Designing a nanobody against copper resistance protein CopC

The surface this nanobody covers is a stretch of beta strands and adjoining loops, where charged side chains lie among hydrophobic ones. It belongs to our target, the copper resistance protein CopC from Alphaproteobacteria. Every structure and binding effect here is computed, and nothing has been measured.

The target sequence is: MNHFLKLLTLVSFGTAVFSQALAHSDIEMTIPDNEAILEEVPETITIHMISKVRLTKVEMQYEDHPIVKIDISEYKKFQKEFTLTIETMGAGIYGIFWRALGQDGHPMNGSFTFTVIE

The starting nanobody is: DVQLVESGGGLVQPGGSLRLSCAYSGSIDSIKIVDWYRQAPGKERELVAGIGSEDSPGADSTNYADSVKGRFTISRDSAKNTVYLQMNSLKPEDTAVYYCNAYVDDDYSPATYWGQGTQVTVSS

Modelled complex:
């Protein structure tokens, strides 16, 4: 006895398109580079996007400290390059987490890290 | 989960006015930004105006496309869970389907939600 007919209710074509869009929506570069090792804490970070975006949130985590918001209030327009001032916390691992909206209204997010030795 | 319903579109003469409404419901406390987009036939969807920001707790910041500055005004009535787009001095090039978009920001995954759209036609 067998005939366990599985109902095909999966709609996957939308997922495939969305996945493809995410694969092409990347940062062009960051300063510091992702996973960079530095001897001094930078006063600023720079994010270069592949396409124009509107930043909606940027956060920083130093080591195991609480996440803090980075001030993005001067960047209200769609643009490719963002330079942001960060708090200097000393030697250690810094994580940067960003969120943005594309010109077509789709959401994007990503992260990068750098380490300050000494 | 957020749901958006646009209303207020229609046919109007050049120089006329319309007010669009975007009523939002569901998990509304997570909504940080509400935007109006439009898409004219054969064109890409474009931002018209936006209200809200994660960076300014308690204050509503606004932004506008250059093509609508001085003619369109975005506003929010939180008591009615509604964002408005007041459109004055309408031009034929404002003809489009207007969409409301809500940006939801939680700790794990940002998301946007779209309404169904409302047609605005500016024709003599």
């Amino acid at each position: 006895m067998n005939h366990f007919l599985k109902l095909l209710t999966l709609v996957s074509f939308g997922t495939a398109v969305f996945s493809q869009a995410l694969a092409h929506s990347d940062i062009e570069m960051t300063i510091p580079d992702n996973e960079a090792i530095l001897e001094e804490v930078p006063e600023t970070i720079t994010i270069h996007m592949i396409s124009k975006v509107r930043l909606t949130k940027v956060e920083m985590q130093y080591e195991d400290h609480p996440i803090v918001k980075i001030d993005i209030s001067e960047y209200k327009k769609f643009q490719k390059e963002f330079t942001l001032t960060i708090e200097t916390m000393g030697a250690g691992i810094y994580g940067i987490f960003w969120r943005a909206l594309g010109q077509d209204g789709h959401p994007m997010n990503g992260s990068f890290t750098f380490t300050v030795i000494e | 989960d957020v749901q958006l319903v646009e209303s207020g579109g229609g046919l109007v003469q050049p120089g006329g006015s319309l007010r669009l409404s975007c009523a939002y419901s569901g998990s509304i406390d997570s909504i940080k930004i509400v935007d109006w987009y439009r898409q004219a036939p054969g064109k890409e969807r474009e931002l018209v105006a936006g209200i809200g920001s994660e960076d300014s707790p308690g204050a509503d910041s606004t932004n506008y496309a250059d093509s609508v500055k001085g003619r369109f005004t975005i506003s929010r009535d939180s008591a009615k869970n509604t964002v408005y787009l007041q459109m004055n001095s309408l031009k034929p090039e404002d003809t489009a389907v207007y969409y409301c978009n809500a940006y939801v920001d939680d700790d794990y995954s940002p998301a946007t939600y779209w309404g169904q759209g409302t047609q605005v036609t500016v024709s003599s």

Residues are numbered sequentially along each chain, not by an antibody scheme. Edits are always in the binder, and each design is compared with the parent sequence, the best so far.

We begin with E54R/T112Q. In CDR2, E54 forms a salt bridge with target K57, while T112 in CDR3 rests against target P107. The result is a large predicted loss, and the binder can no longer be placed reliably. Arginine may repel the lysine, or glutamine may fit poorly beside the proline, but we cannot separate the two.

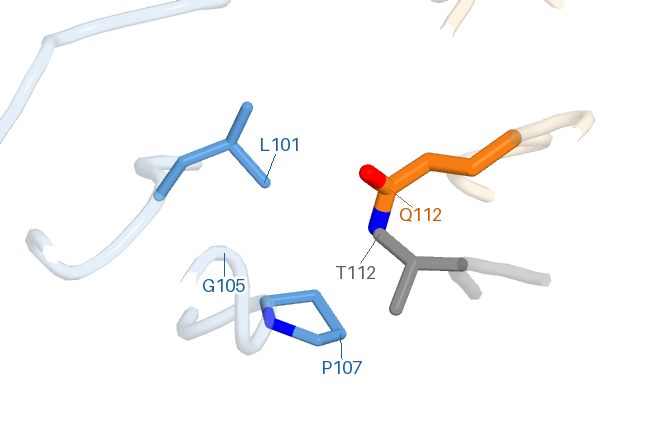
T112Q beside target L101, G105 and P107, with the old side chain in gray, the new one in orange and target residues in blue. These views use one predicted model apiece and draw its polar contacts as dashes; the text counts only contacts that most of the models share.

Next comes I33A/D105I/D107N. I33 in CDR1 grazes target R54 and T56. In CDR3, D105 pairs with target K57 and R99, and the backbone of D107 hydrogen-bonds to that arginine. This design is far inferior by the score, and its binding geometry is uncertain. Removing acids near a basic patch is a plausible cause, though shortening I33 may contribute.

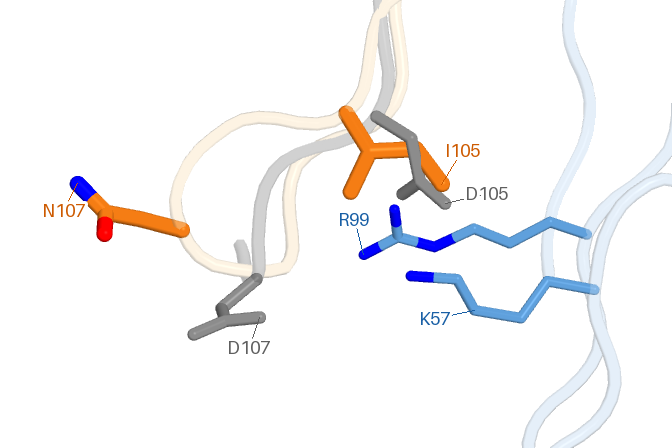
D105I and D107N, laid onto the earlier design's pose, with target K57 and R99.

Now consider K32Q/G52D/Y108S, an edit in each CDR. K32 and G52 have no lasting contact with the target, and Y108 only brushes target R99. The modelled interface improves, making this the parent sequence. D52 forms a salt bridge with target R54, the S108 backbone hydrogen-bonds to target R99, and Q32 lightly touches target T56, although binder E54 lets go of target K57. The new charge pair is an appealing explanation, but the credit belongs to the set.

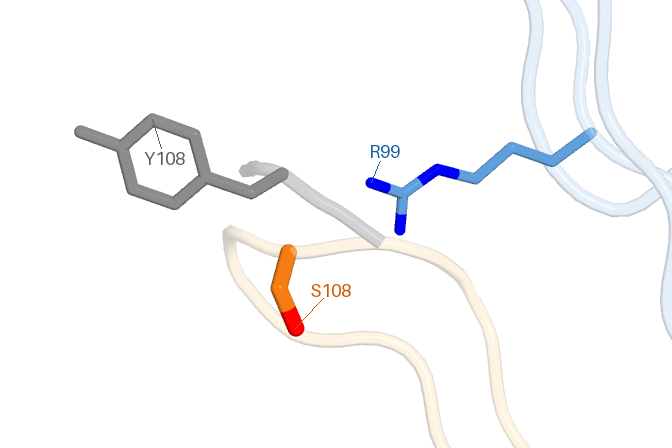
Y108S with target R99.

P110I changes a CDR3 proline that lies against target R99, P107 and N109. It brings a large predicted gain and is carried forward. Isoleucine keeps those neighbours and also reaches target M108, so its branched hydrocarbon probably fits this strand surface more fully. The loop's polar contacts shift too: binder D107 gains a salt bridge with target K57 and takes over backbone hydrogen bonding to target R99 from binder D106 and S108. Releasing proline's backbone constraint may permit this.

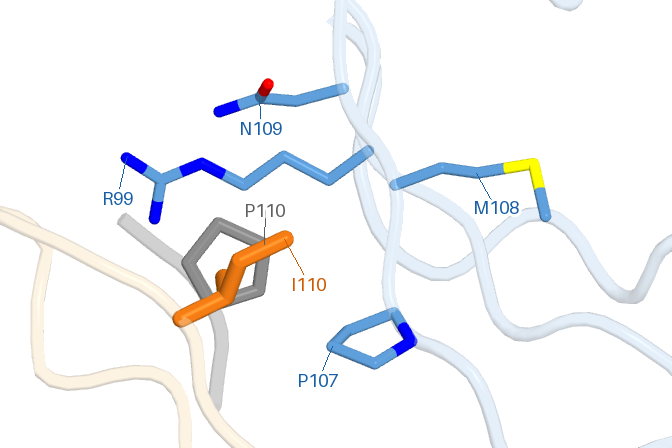
P110I with target R99, P107, M108 and N109.

Staying in CDR3, we have V104T/D107G. V104 makes no consistent contact, while D107 holds target K57 by its side chain and target R99 by its backbone. The modelled interface deteriorates. Glycine only skims the arginine, T104 still has no partner, and binder I33 slips off target R54. The missing salt bridge is a likely reason, though the threonine could also matter.

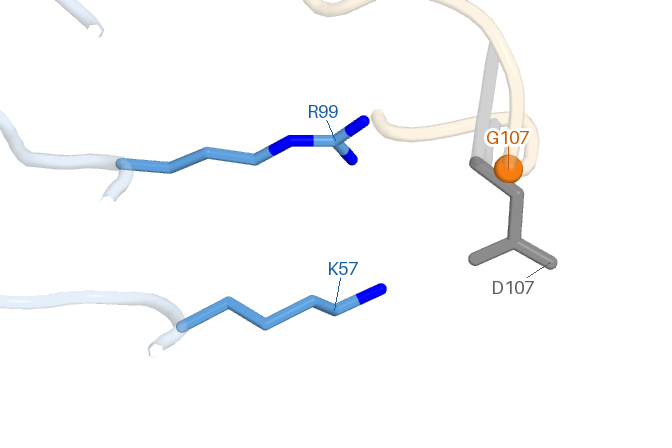
D107G with target K57 and R99.

S53N/D107G replaces the same aspartate, together with a CDR2 serine that does not engage the target. This design is inferior by the score. N53 finds no partner, and G107 keeps the backbone bond to target R99 but cannot pair with target K57. Both glycine designs lack that charge pair, which suggests the acid matters, although neither isolates it.

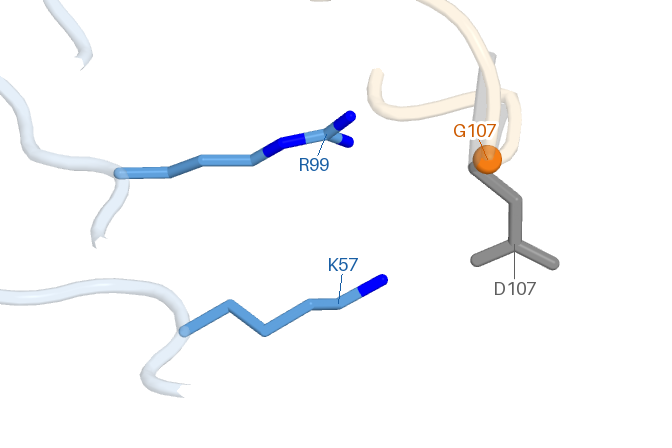
D107G, from S53N/D107G, with target K57 and R99.

D105G alters the CDR3 aspartate that bridges target K57 and R99 and also leans on the arginine. The predicted loss is large. Glycine retains only a glancing contact with target R99, and binder D107 loses its own salt bridge to target K57. This edit stands alone, so the effect belongs to this position. The aspartate probably both complements the basic patch and helps arrange the loop.

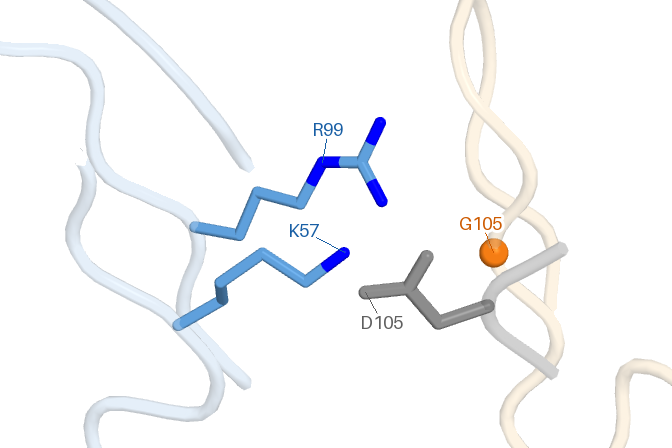
D105G with target K57 and R99.

In S108A/I110P, the serine lightly touches target R99, and the isoleucine spans target R99, P107, M108 and N109. The modelled interface deteriorates sharply. Alanine behaves much as serine does, but proline falls short of target M108, and binder D107 loses its bridge to target K57. Because this mirrors P110I, the proline is the likelier cause.

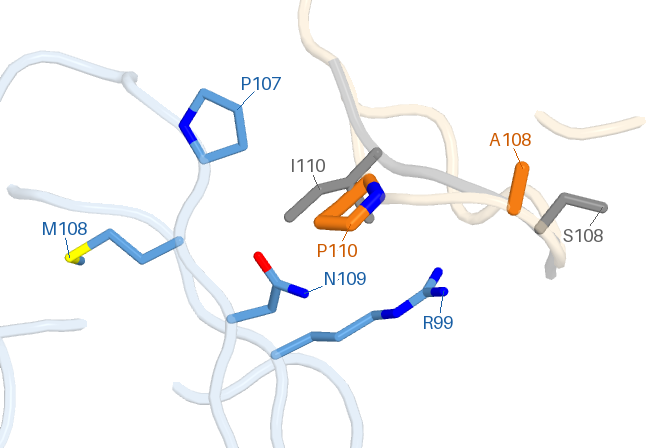
I110P and S108A with target R99, P107, M108 and N109.

We turn to D35G/E54K. D35 in CDR1 has a salt bridge with target R54, while binder E54 now has no regular partner. Here we get a predicted gain, and both edits enter the parent sequence. Neither new residue makes steady contact, but the binder's framework settles differently. L47 forms a backbone-to-backbone hydrogen bond with target Q103, N63 meets target F78, and Y37 gives up its bonds to the backbone of target Q103 and G105. The bridge from binder D52 to target R54 also appears afresh. Glycine may make room for this adjustment, but neither edit is tested alone.

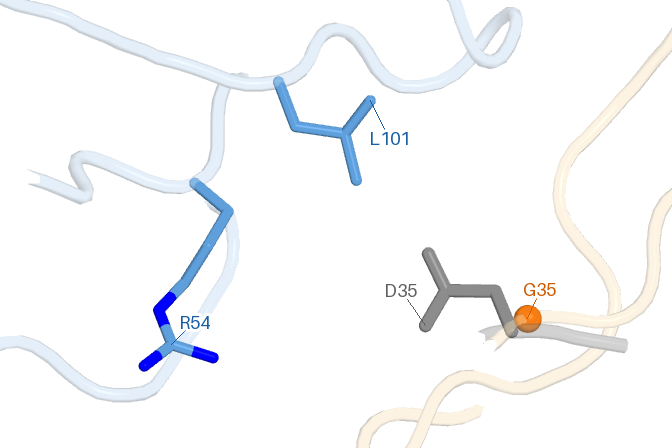
D35G with target R54 and L101.

I33W/D105E enlarges two side chains. I33 sits against target R54 and L101, and D105 pairs with target K57 and R99. By the score, the design is far inferior. Tryptophan touches target F78 and L101, leaving the arginine, while glutamate keeps the salt bridges and adds a hydrogen bond to target T56. These contacts alone do not explain the drop. Extra bulk may displace neighbours, since binder L47 loses its bond to target Q103, binder Y103 leaves target A100, and binder D107 parts from target K57.

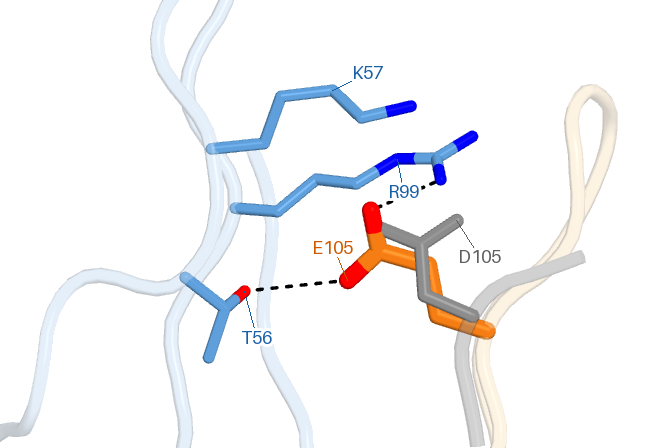
D105E with target T56, K57 and R99.

With T112W, we replace a CDR3 threonine that hydrogen-bonds to the backbone of target G105 and nestles against target P107. A large predicted loss follows, with no trustworthy placement of the binder. Tryptophan lacks the hydroxyl and is probably too big here. The earlier design containing T112Q fits that reading.

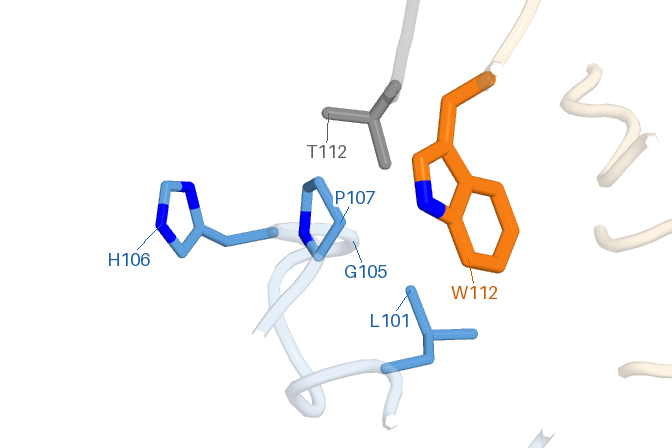
T112W with target L101, G105, H106 and P107.

S108E changes a CDR3 serine whose backbone, in this parent sequence, hydrogen-bonds to target R99. The score is essentially unchanged, and the serine stays. Glutamate only brushes the arginine and forms no salt bridge, so an acid merely being near this patch seems insufficient.

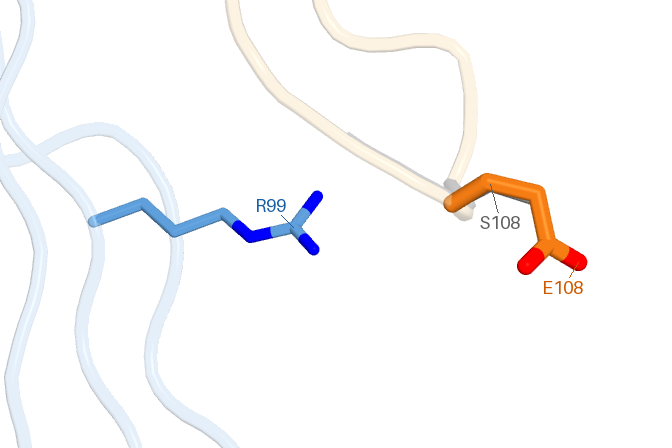
S108E with target R99.

S108R puts the opposite charge on that same backbone-bonded position. The design is about level by the score and is not kept. Arginine preserves the bond to target R99. Tolerance of either charge suggests that this side chain contributes little.

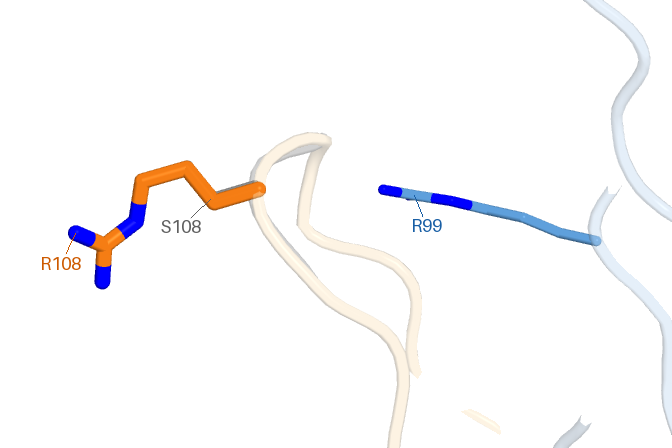
S108R with target R99.

Over in CDR1, Q32R replaces a glutamine that currently has no stable contact. The modelled interface deteriorates. The new arginine lies near target R54, so repulsion between like charges is the probable cause. Binder L47 also loses its bond to target Q103, although binder Y37 regains one to target G105.

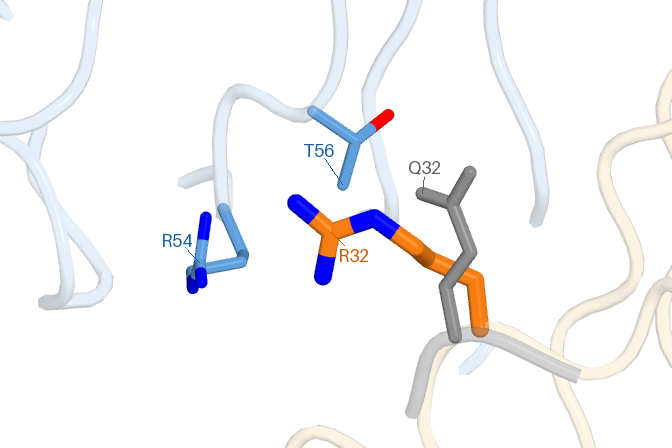
Q32R with target R54 and T56.

D52L/D107T edits the CDR2 partner of target R54 and the CDR3 aspartate that holds target K57 and R99. This gives a large predicted loss. Leucine lies against target R54 without balancing its charge, threonine scarcely reaches target R99, and binder N63 loses a hydrogen bond to the backbone of target K76. Giving up charge pairing in both loops probably accounts for it.

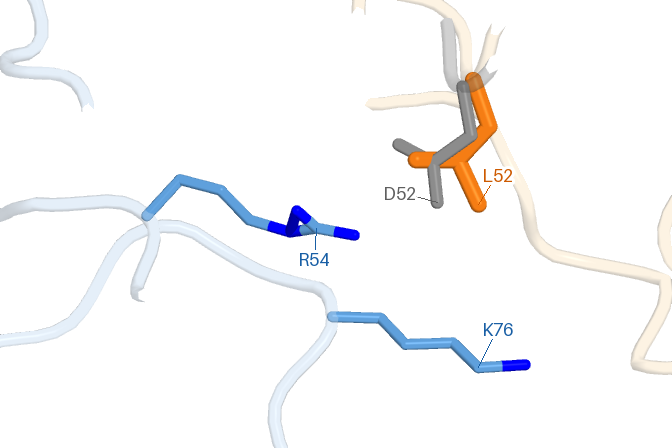
D52L with target R54 and K76.

Now take I33S/D52Y. I33 contacts target R54 and L101, and D52 pairs with that same arginine. The design comes out inferior by the score. Serine hardly reaches target L101, tyrosine lies against target R54 and F78, and binder S61 and N63 gain hydrogen bonds to the arginine. These additions apparently do not make up for the lost salt bridge and hydrophobic contact, whose shares we cannot tell apart.

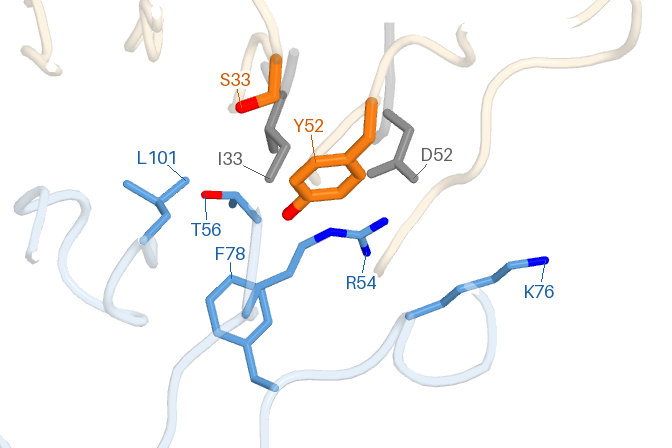
D52Y and I33S with target R54, T56, K76, F78 and L101.

The best design overall therefore carries K32Q/D35G/G52D/E54K/Y108S/P110I. It is far superior to the start by the score, and its interface is modelled with confidence.

Its sequence is: DVQLVESGGGLVQPGGSLRLSCAYSGSIDSIQIVGWYRQAPGKERELVAGIDSKDSPGADSTNYADSVKGRFTISRDSAKNTVYLQMNSLKPEDTAVYYCNAYVDDDSSIATYWGQGTQVTVSS

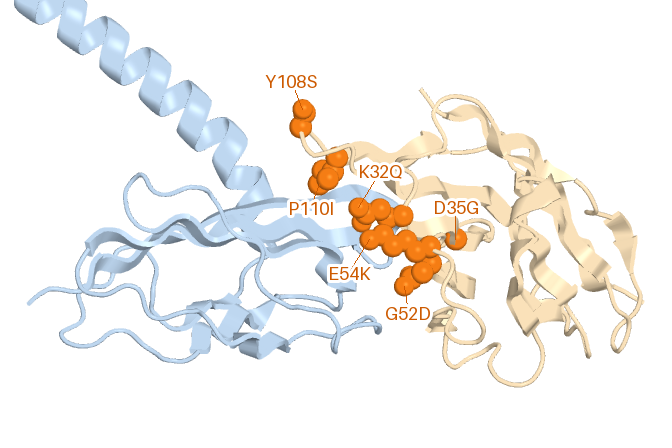
The whole final complex, with the target in pale blue, the binder in pale orange and side chains that differ from the start as orange spheres.

So what does this target want? The predictions favor aspartates facing its basic residues: binder D105 against target K57 and R99, binder D107 against target K57, and binder D52 against target R54. The evidence is most direct for D105, since the others change only alongside further edits. They also favor isoleucine over proline at binder position 110, covering target P107 through N109, and a compact threonine at 112, bonding to the backbone of target G105.

More tentatively, they favor a medium-sized hydrophobe at binder position 33, and glycine at 35 together with lysine at 54. Binder Y103 and the framework residues Y37, L47, N63 and W114 supply further modelled contacts but are untested, while position 108 accepts either charge. The changes to avoid, by these predictions, are removing the acids at binder positions 52, 105 and 107, adding bulk at 112, and placing an arginine at 32, beside target R54.